A phenylalanine on a helix of hemerythrin, the target, marked the site for this nanobody. A valine and an isoleucine lay beside it, with a lysine and several aspartates around them. Every structure and outcome described here was computed, and none came from an assay.

Target sequence: MGFEIPEPFVWDESFMVFYEELDEEHKGLFQACFDMSKDKTSKKALEKFQQVISDHFVNEETYMIRAIYPALMPHKRQHDAFLHKIEDWEAPVSDVDVIFAKDWLVNHIKTTDFKYIGKLYHAKGVTDR

Starting nanobody: EVQLVESGGGLVQAGESLRLSCAASGSISSAELLGWYRQPPGKQREGVAAILSDGKTHYAESVKGRFAISKANAKNTVYLQMNSLRPEDTAVYYCKVIDVLGTYWGQGTQVTVSS

Structure prediction before any mutation:
Amino acid sequence: MGFEIPEPFVWDESFMVFYEELDEEHKGLFQACFDMSKDKTSKKALEKFQQVISDHFVNEETYMIRAIYPALMPHKRQHDAFLHKIEDWEAPVSDVDVIFAKDWLVNHIKTTDFKYIGKLYHAKGVTDR
Amino acid sequence: EVQLVESGGGLVQAGESLRLSCAASGSISSAELLGWYRQPPGKQREGVAAILSDGKTHYAESVKGRFAISKANAKNTVYLQMNSLRPEDTAVYYCKVIDVLGTYWGQGTQVTVSS
Repeated sequence: MGFEIPEPFVWDESFMVFYEELDEEHKGLFQACFDMSKDKTSKKALEKFQQVISDHFVNEETYMIRAIYPALMPHKRQHDAFLHKIEDWEAPVSDVDVIFAKDWLVNHIKTTDFKYIGKLYHAKGVTDR
Repeated sequence: EVQLVESGGGLVQAGESLRLSCAASGSISSAELLGWYRQPPGKQREGVAAILSDGKTHYAESVKGRFAISKANAKNTVYLQMNSLRPEDTAVYYCKVIDVLGTYWGQGTQVTVSS
């Protein structure tokens, strides 16, 4: 189950989950990952990437809590697992590590995040896009 | 839980080739990453080659064109073909697997390239 990694690594509408704040945060994840990829020796860029990921996971999980989203716990387990996979990274990061993060992000959004579309705001399912 | 065992390391002269194998105790067909890392003497471990979930291969710049990663899902084995070896390729080489549940490392195999 693999999705193509965009080159350059930039968010596009194929990643849209249709919640404005979450889509903006996803754009930020792509930007932070792109910035890290352009300066792999920067400890600051690595730490920014780790921070943006962590903050996003907290906020996204908060949306799921507010919506009483039934799959919150398995979704959160994927978030926690990713944080553990990157917590020991040190600058300089390798090309292999950068591409792993890109691949994880692309697949997580298009598989796991897509499952919550239409289920986080208590909205009626107007369409099952 | 996946256990990983590397083999195929050794002492070779510059310009020679080696093939490393990594036998996994479980299925590797759904892995998020199948990779080779190396730790040169006195340096941090660094990524060398990987196969990601899309099946595409990726390489560190220092090994592009010389190393080739591959896998045999039926044998639960990952390979690293190392050609045109140089003294700077001297390192302990580690197999790494990342799946949905965790990250798994092998114990490493020593590769020493003499000039």

Residues are numbered sequentially along each chain, not by an antibody scheme. At the start, the binder's Leu33 and Ile98 rested on target Phe100, its Ala50 on target Val96, and its Leu52 and His58 on target Ile99. Binder Glu32 formed a salt bridge with target Lys85, and binder Tyr37 a hydrogen bond with target Asp97. Each candidate changed the binder only, and was made from and compared with the best design so far, called the baseline.

The first candidate changed Ala50 to Leu, Tyr59 to Lys and Ile98 to Trp, and was predicted to bind far worse. No reliable binding arrangement emerged. Ala50 had sat against target Val96, and Ile98 against target Lys85 and Phe100, so larger side chains may have crowded either spot. Tyr59 had only grazed target Asp95.

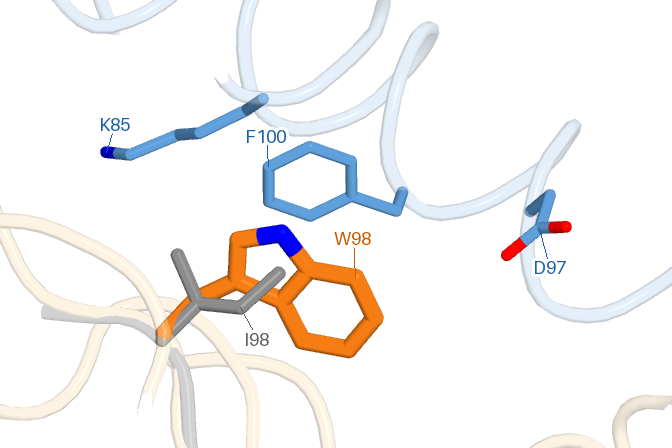
Ile98 to Trp, laid onto the baseline pose near target Lys85, Asp97 and Phe100, with the old side chain gray, the new one orange and target residues blue. The close-ups each come from a single predicted structure, whose polar contacts are dashed; the description keeps to bonds found in a majority of the models.

Leu52 to Phe, Tyr59 to Gly and Val100 to Phe together gave a poorer predicted binder, whose placement was uncertain. In CDR2, Leu52 had fitted against target Ile99 and Asp103, where a rigid ring might not fit. In CDR3, Val100 had only brushed target Ala81 and Lys85.

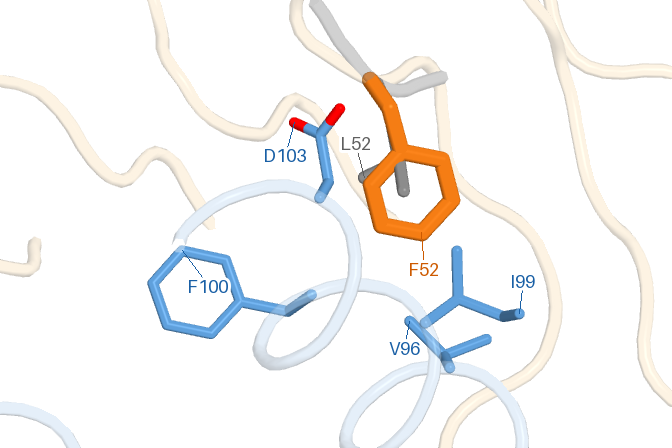
Leu52 to Phe, with target Val96, Ile99, Phe100 and Asp103.

Pairing Leu52 to Phe with His58 to Val was expected to reduce affinity. The complex could not be modelled with confidence. Both original residues had touched target Ile99, so reshaping one and shortening the other plausibly spoiled the cover over that hydrophobic side chain.

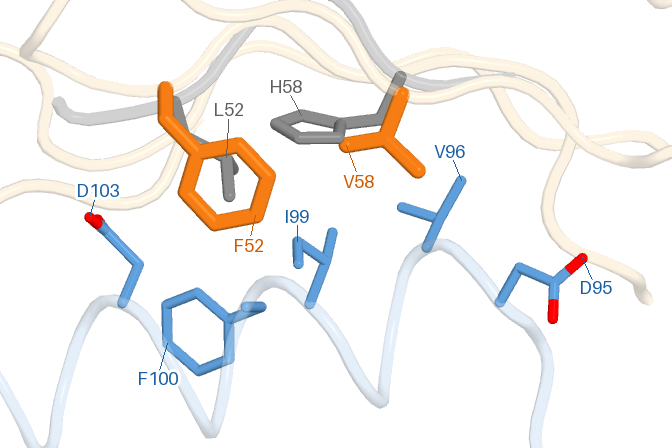
Leu52 to Phe and His58 to Val, laid onto the baseline pose near target Asp95, Val96, Ile99, Phe100 and Asp103.

Tyr59 to Arg with Val100 to Ala left predicted binding about the same. Arg59 found no lasting partner, Ala100 still brushed target Lys85, and binder Leu52 picked up contact with target Phe100. Neither original side chain seemed to contribute much, and the starting design remained the baseline.

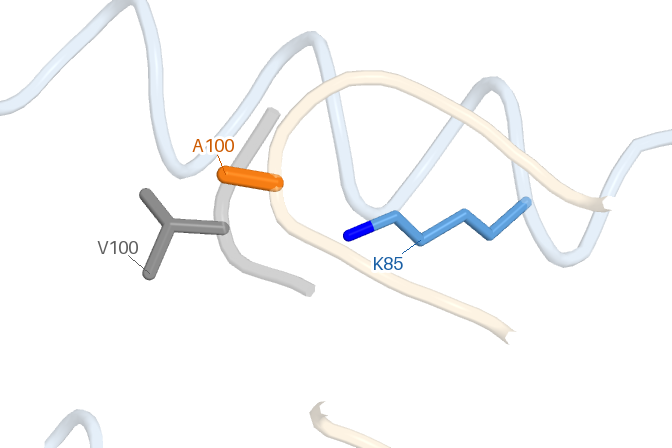
Val100 to Ala, with target Lys85.

Ile98 to Val and Gly102 to Ala, both in CDR3, were predicted to be tolerated, with no clear gain. Valine, branched like isoleucine but one carbon smaller, kept the packing on target Lys85 and Phe100, while Ala102 stayed marginal. New hydrogen bonds ran from binder Gln44 to the backbone of target Pro92 and from the backbone of binder Val100 to target Lys85, but the changes were not kept.

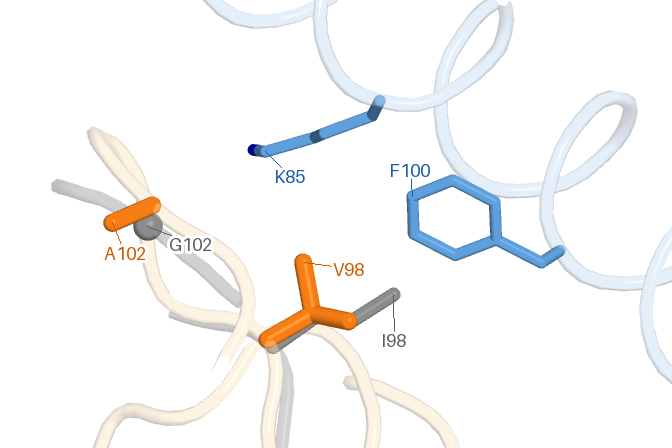
Ile98 to Val and Gly102 to Ala, with target Lys85 and Phe100.

The next candidate changed Ser53 to Arg and Leu101 to Tyr, and was predicted to bind far better. Ser53 had hydrogen-bonded to target Asp103 and Asn107. The long, positive arginine instead formed a salt bridge with Asp103 and lay against Asn107. Binder position 101 had no consistent contact before or after, which pointed to the charge pair as the likelier cause, though it was not tested alone. Both changes entered the baseline.

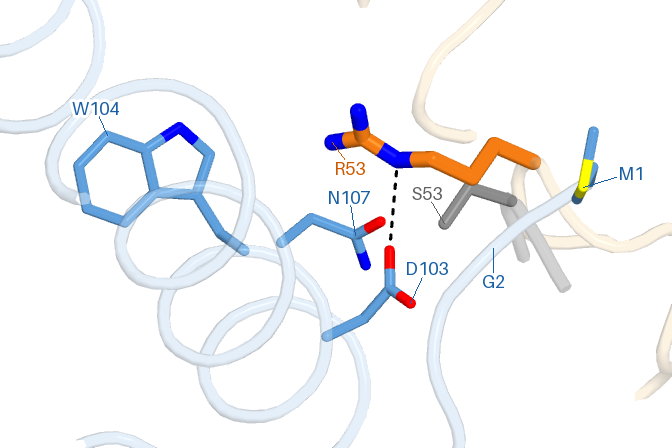
Ser53 to Arg, with target Met1, Gly2, Asp103, Trp104 and Asn107.

Ala50 to Asn, Ile98 to Phe and Thr103 to Ile were predicted to be very damaging as a set. No dependable pose was found. Asparagine brought a larger, polar group to the spot facing target Val96, and phenylalanine put a ring where a branched chain had met target Phe100. Either could have mattered more than replacing Thr103, which had hardly reached target Lys85.

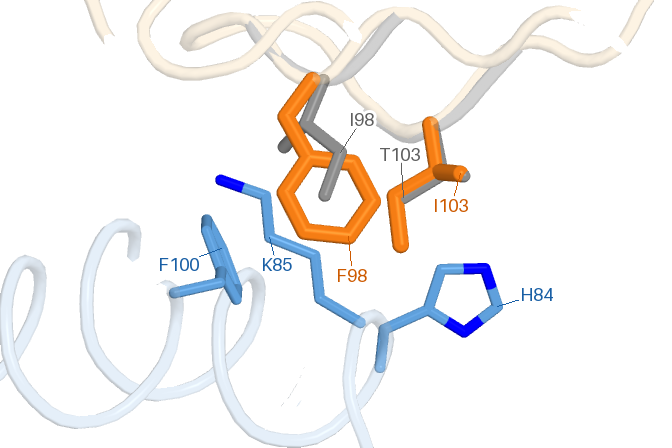
Ile98 to Phe and Thr103 to Ile, laid onto the baseline pose near target His84, Lys85 and Phe100.

A much poorer predicted binder came from Asp54 to Met, Tyr59 to Phe and Ile98 to Pro. Its position on the target was unresolved. Asp54 and Tyr59 had been peripheral, so suspicion fell on the proline, which removes a backbone hydrogen-bond donor and could have distorted CDR3 beside target Lys85 and Phe100.

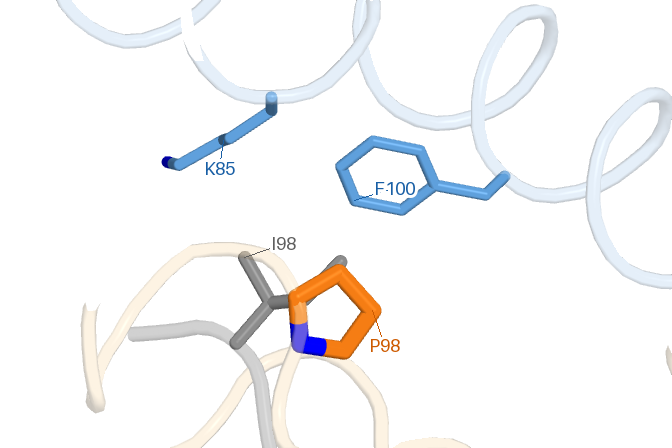
Ile98 to Pro, laid onto the baseline pose near target Lys85 and Phe100.

Changing Leu52 to Val, Tyr59 to Val and Lys96 to Ile was expected to reduce affinity sharply. Again there was no trustworthy complex to inspect. Valine has less reach toward target Ile99 than leucine, and replacing Lys96 removed a positive charge lying just within range of target Asp97. Either loss might have contributed.

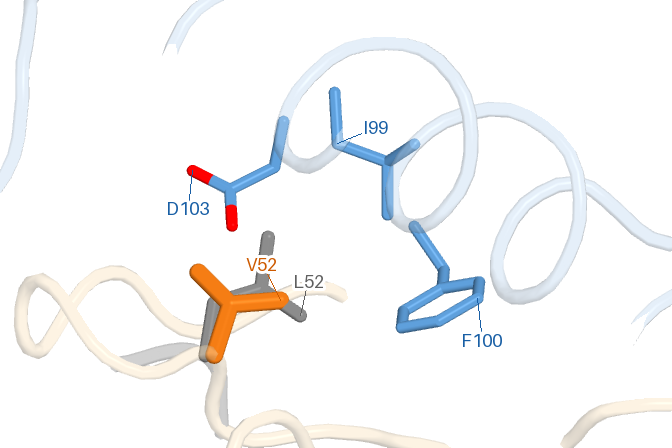
Leu52 to Val, laid onto the baseline pose near target Ile99, Phe100 and Asp103.

With Leu52 to Val, Asp54 to Tyr and Tyr59 to Ile, the nanobody was predicted to bind much worse. Val52 still met target Ile99 and Asp103, Tyr54 spread over target Met1, Gly2 and Asn107, and Ile59 made no regular contact. However, binder Arg53 lost both its salt bridge to target Asp103 and its contact with target Asn107. The tyrosine may have displaced its neighbour, trading a charge pair for less useful packing.

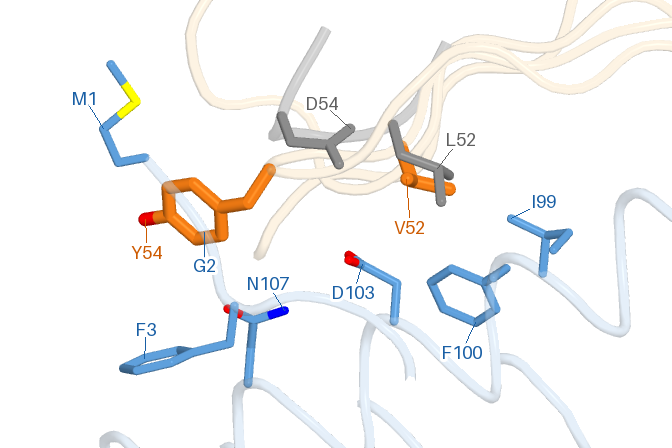
Leu52 to Val and Asp54 to Tyr, with target Met1, Gly2, Phe3, Ile99, Phe100, Asp103 and Asn107.

Leu33 to Phe, His58 to Tyr and Gly102 to Tyr were predicted to be advantageous together. In CDR1, Phe33 covered target Val96 as well as Phe100, extending the hydrophobic contact. Tyr58 stayed on target Ile99, and Tyr102 hydrogen-bonded to target Arg77. Binder Tyr101 also settled against Arg77, and the backbone of binder Val100 bonded to target Lys85. No single change could be credited, and all three were carried forward.

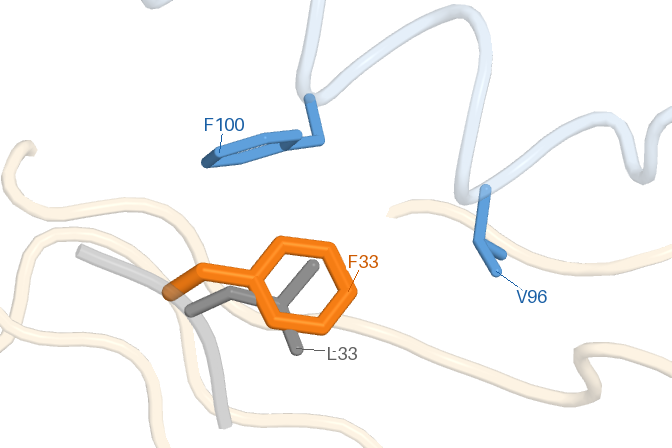
Leu33 to Phe, with target Val96 and Phe100.

Another candidate combined Tyr58 to Phe, Asp99 to Leu and Val100 to Gly, and was a far poorer predicted binder. It had no convincing pose. The backbones of Asp99 and Val100 had both bonded to target Lys85, and Val100 had leaned on target Gln78, so a hydrophobic side chain followed by a flexible glycine may have reshaped this stretch. The ring that had faced target Ile99 also lost its hydroxyl, with unknown effect.

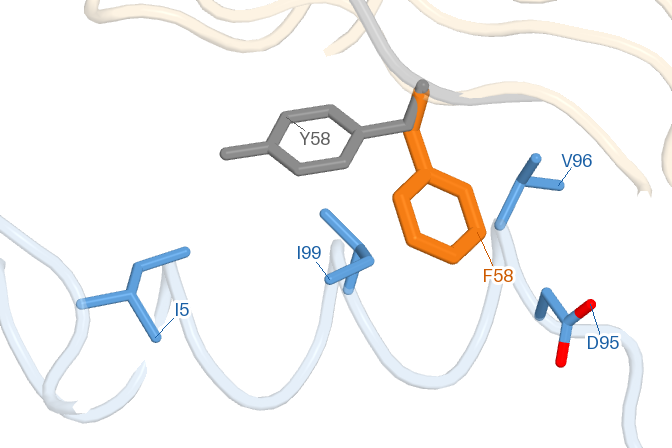
Tyr58 to Phe, laid onto the baseline pose near target Ile5, Asp95, Val96 and Ile99.

Phe33 to Trp, Tyr59 to Gly and Tyr101 to His were expected to lower affinity greatly. Trp33 reached target Ile99 in addition to Val96 and Phe100, and binder Arg53 and Tyr58 gained contacts. Yet the binder lost its Glu32 salt bridge to target Lys85, its Tyr37 bond to target Asp97 and its Ala50 contact with target Val96. His101 also let go of target Arg77, and Gly59 had no stable partner. The bulky indole may have shifted the nanobody off its other anchors.

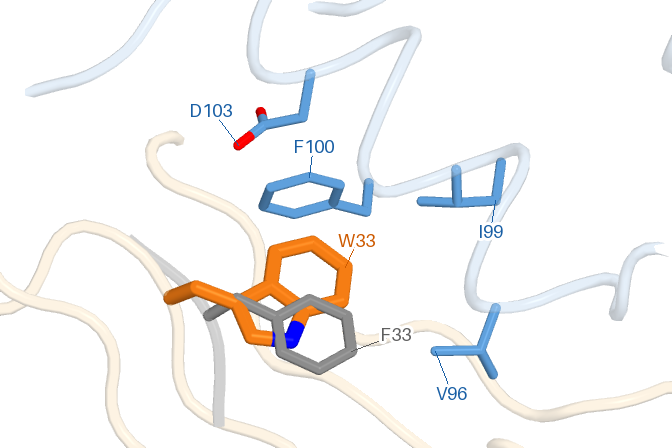
Phe33 to Trp, with target Val96, Ile99, Phe100 and Asp103.

Predicted binding was far worse after Ala50 to Thr, Leu52 to Val and Asp54 to Arg. Thr50 remained on target Val96 and Arg54 lay along target Gly2 and Glu4, but Val52 kept only target Asp103 and lost Ile99. Thinner hydrophobic packing and a partly polar group against Val96 were plausible costs, although the contacts did not fully explain so large a drop.

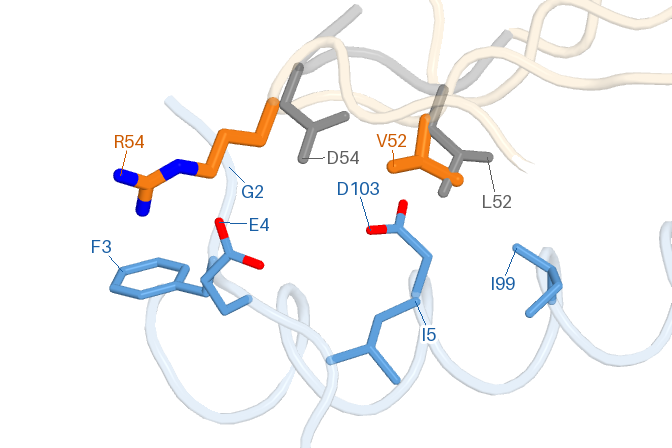
Leu52 to Val and Asp54 to Arg, with target Gly2, Phe3, Glu4, Ile5, Ile99 and Asp103.

Ser30 to Asp, Asp54 to Ser and Asp99 to Gly were together expected to enhance affinity. Asp30 had no persistent contact, Ser54 grazed target Gly2 as before, and Gly99 kept the backbone bond to target Lys85. The one new contact was binder Tyr101 against target Gln78. Removing the negative charge at binder position 54, which had started close to target Asp103, may have helped, but the contacts left the gain largely unexplained. All three changes were kept.

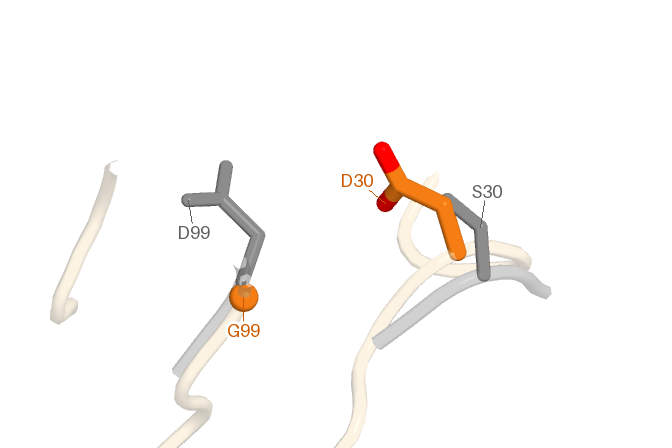
Asp99 to Gly and Ser30 to Asp, with no target residue close enough to be drawn.

That candidate was the best overall, with a confidently modelled interface and far better predicted binding than the start. It carried Asp30, Phe33, Arg53, Ser54, Tyr58, Gly99, Tyr101 and Tyr102, although the Tyr102 bond to target Arg77 was no longer among its main contacts.

Final nanobody: EVQLVESGGGLVQAGESLRLSCAASGSISDAEFLGWYRQPPGKQREGVAAILRSGKTYYAESVKGRFAISKANAKNTVYLQMNSLRPEDTAVYYCKVIGVYYTYWGQGTQVTVSS

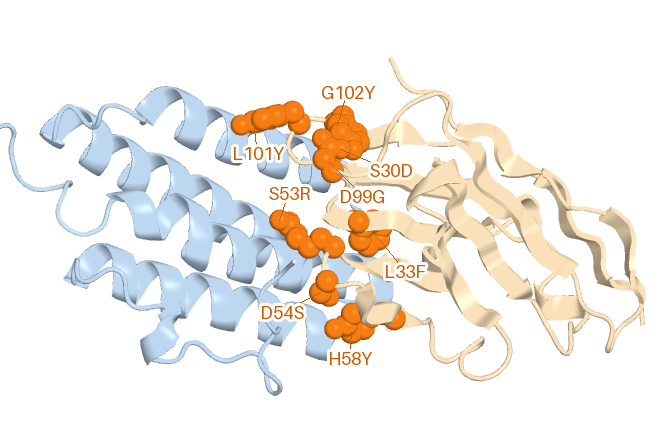
The whole final complex, with the target pale blue, the binder pale orange and side chains that differ from the start as orange spheres.

The predictions favored a closely fitted hydrophobic cover over target Val96, Ile99 and Phe100. On the binder, that meant Phe at 33, a small Ala at 50, Leu at 52, Tyr at 58 and a branched Ile or Val at 98. Around this core, they favored Arg53 opposite target Asp103, Tyr37 bonded to target Asp97, and Tyr101 against target Arg77 and Gln78. Target Lys85 was held by binder Glu32 and the backbone at binder positions 99 and 100.

The predictions argued against larger residues at binder position 50, Phe or Val at 52, bulky replacements at 54, aromatics or Pro at 98, and Trp at 33. These warnings came from combined changes, so each remained an inference. Overall, the favored designs filled the hydrophobic patch without crowding it and kept the salt bridges on either side.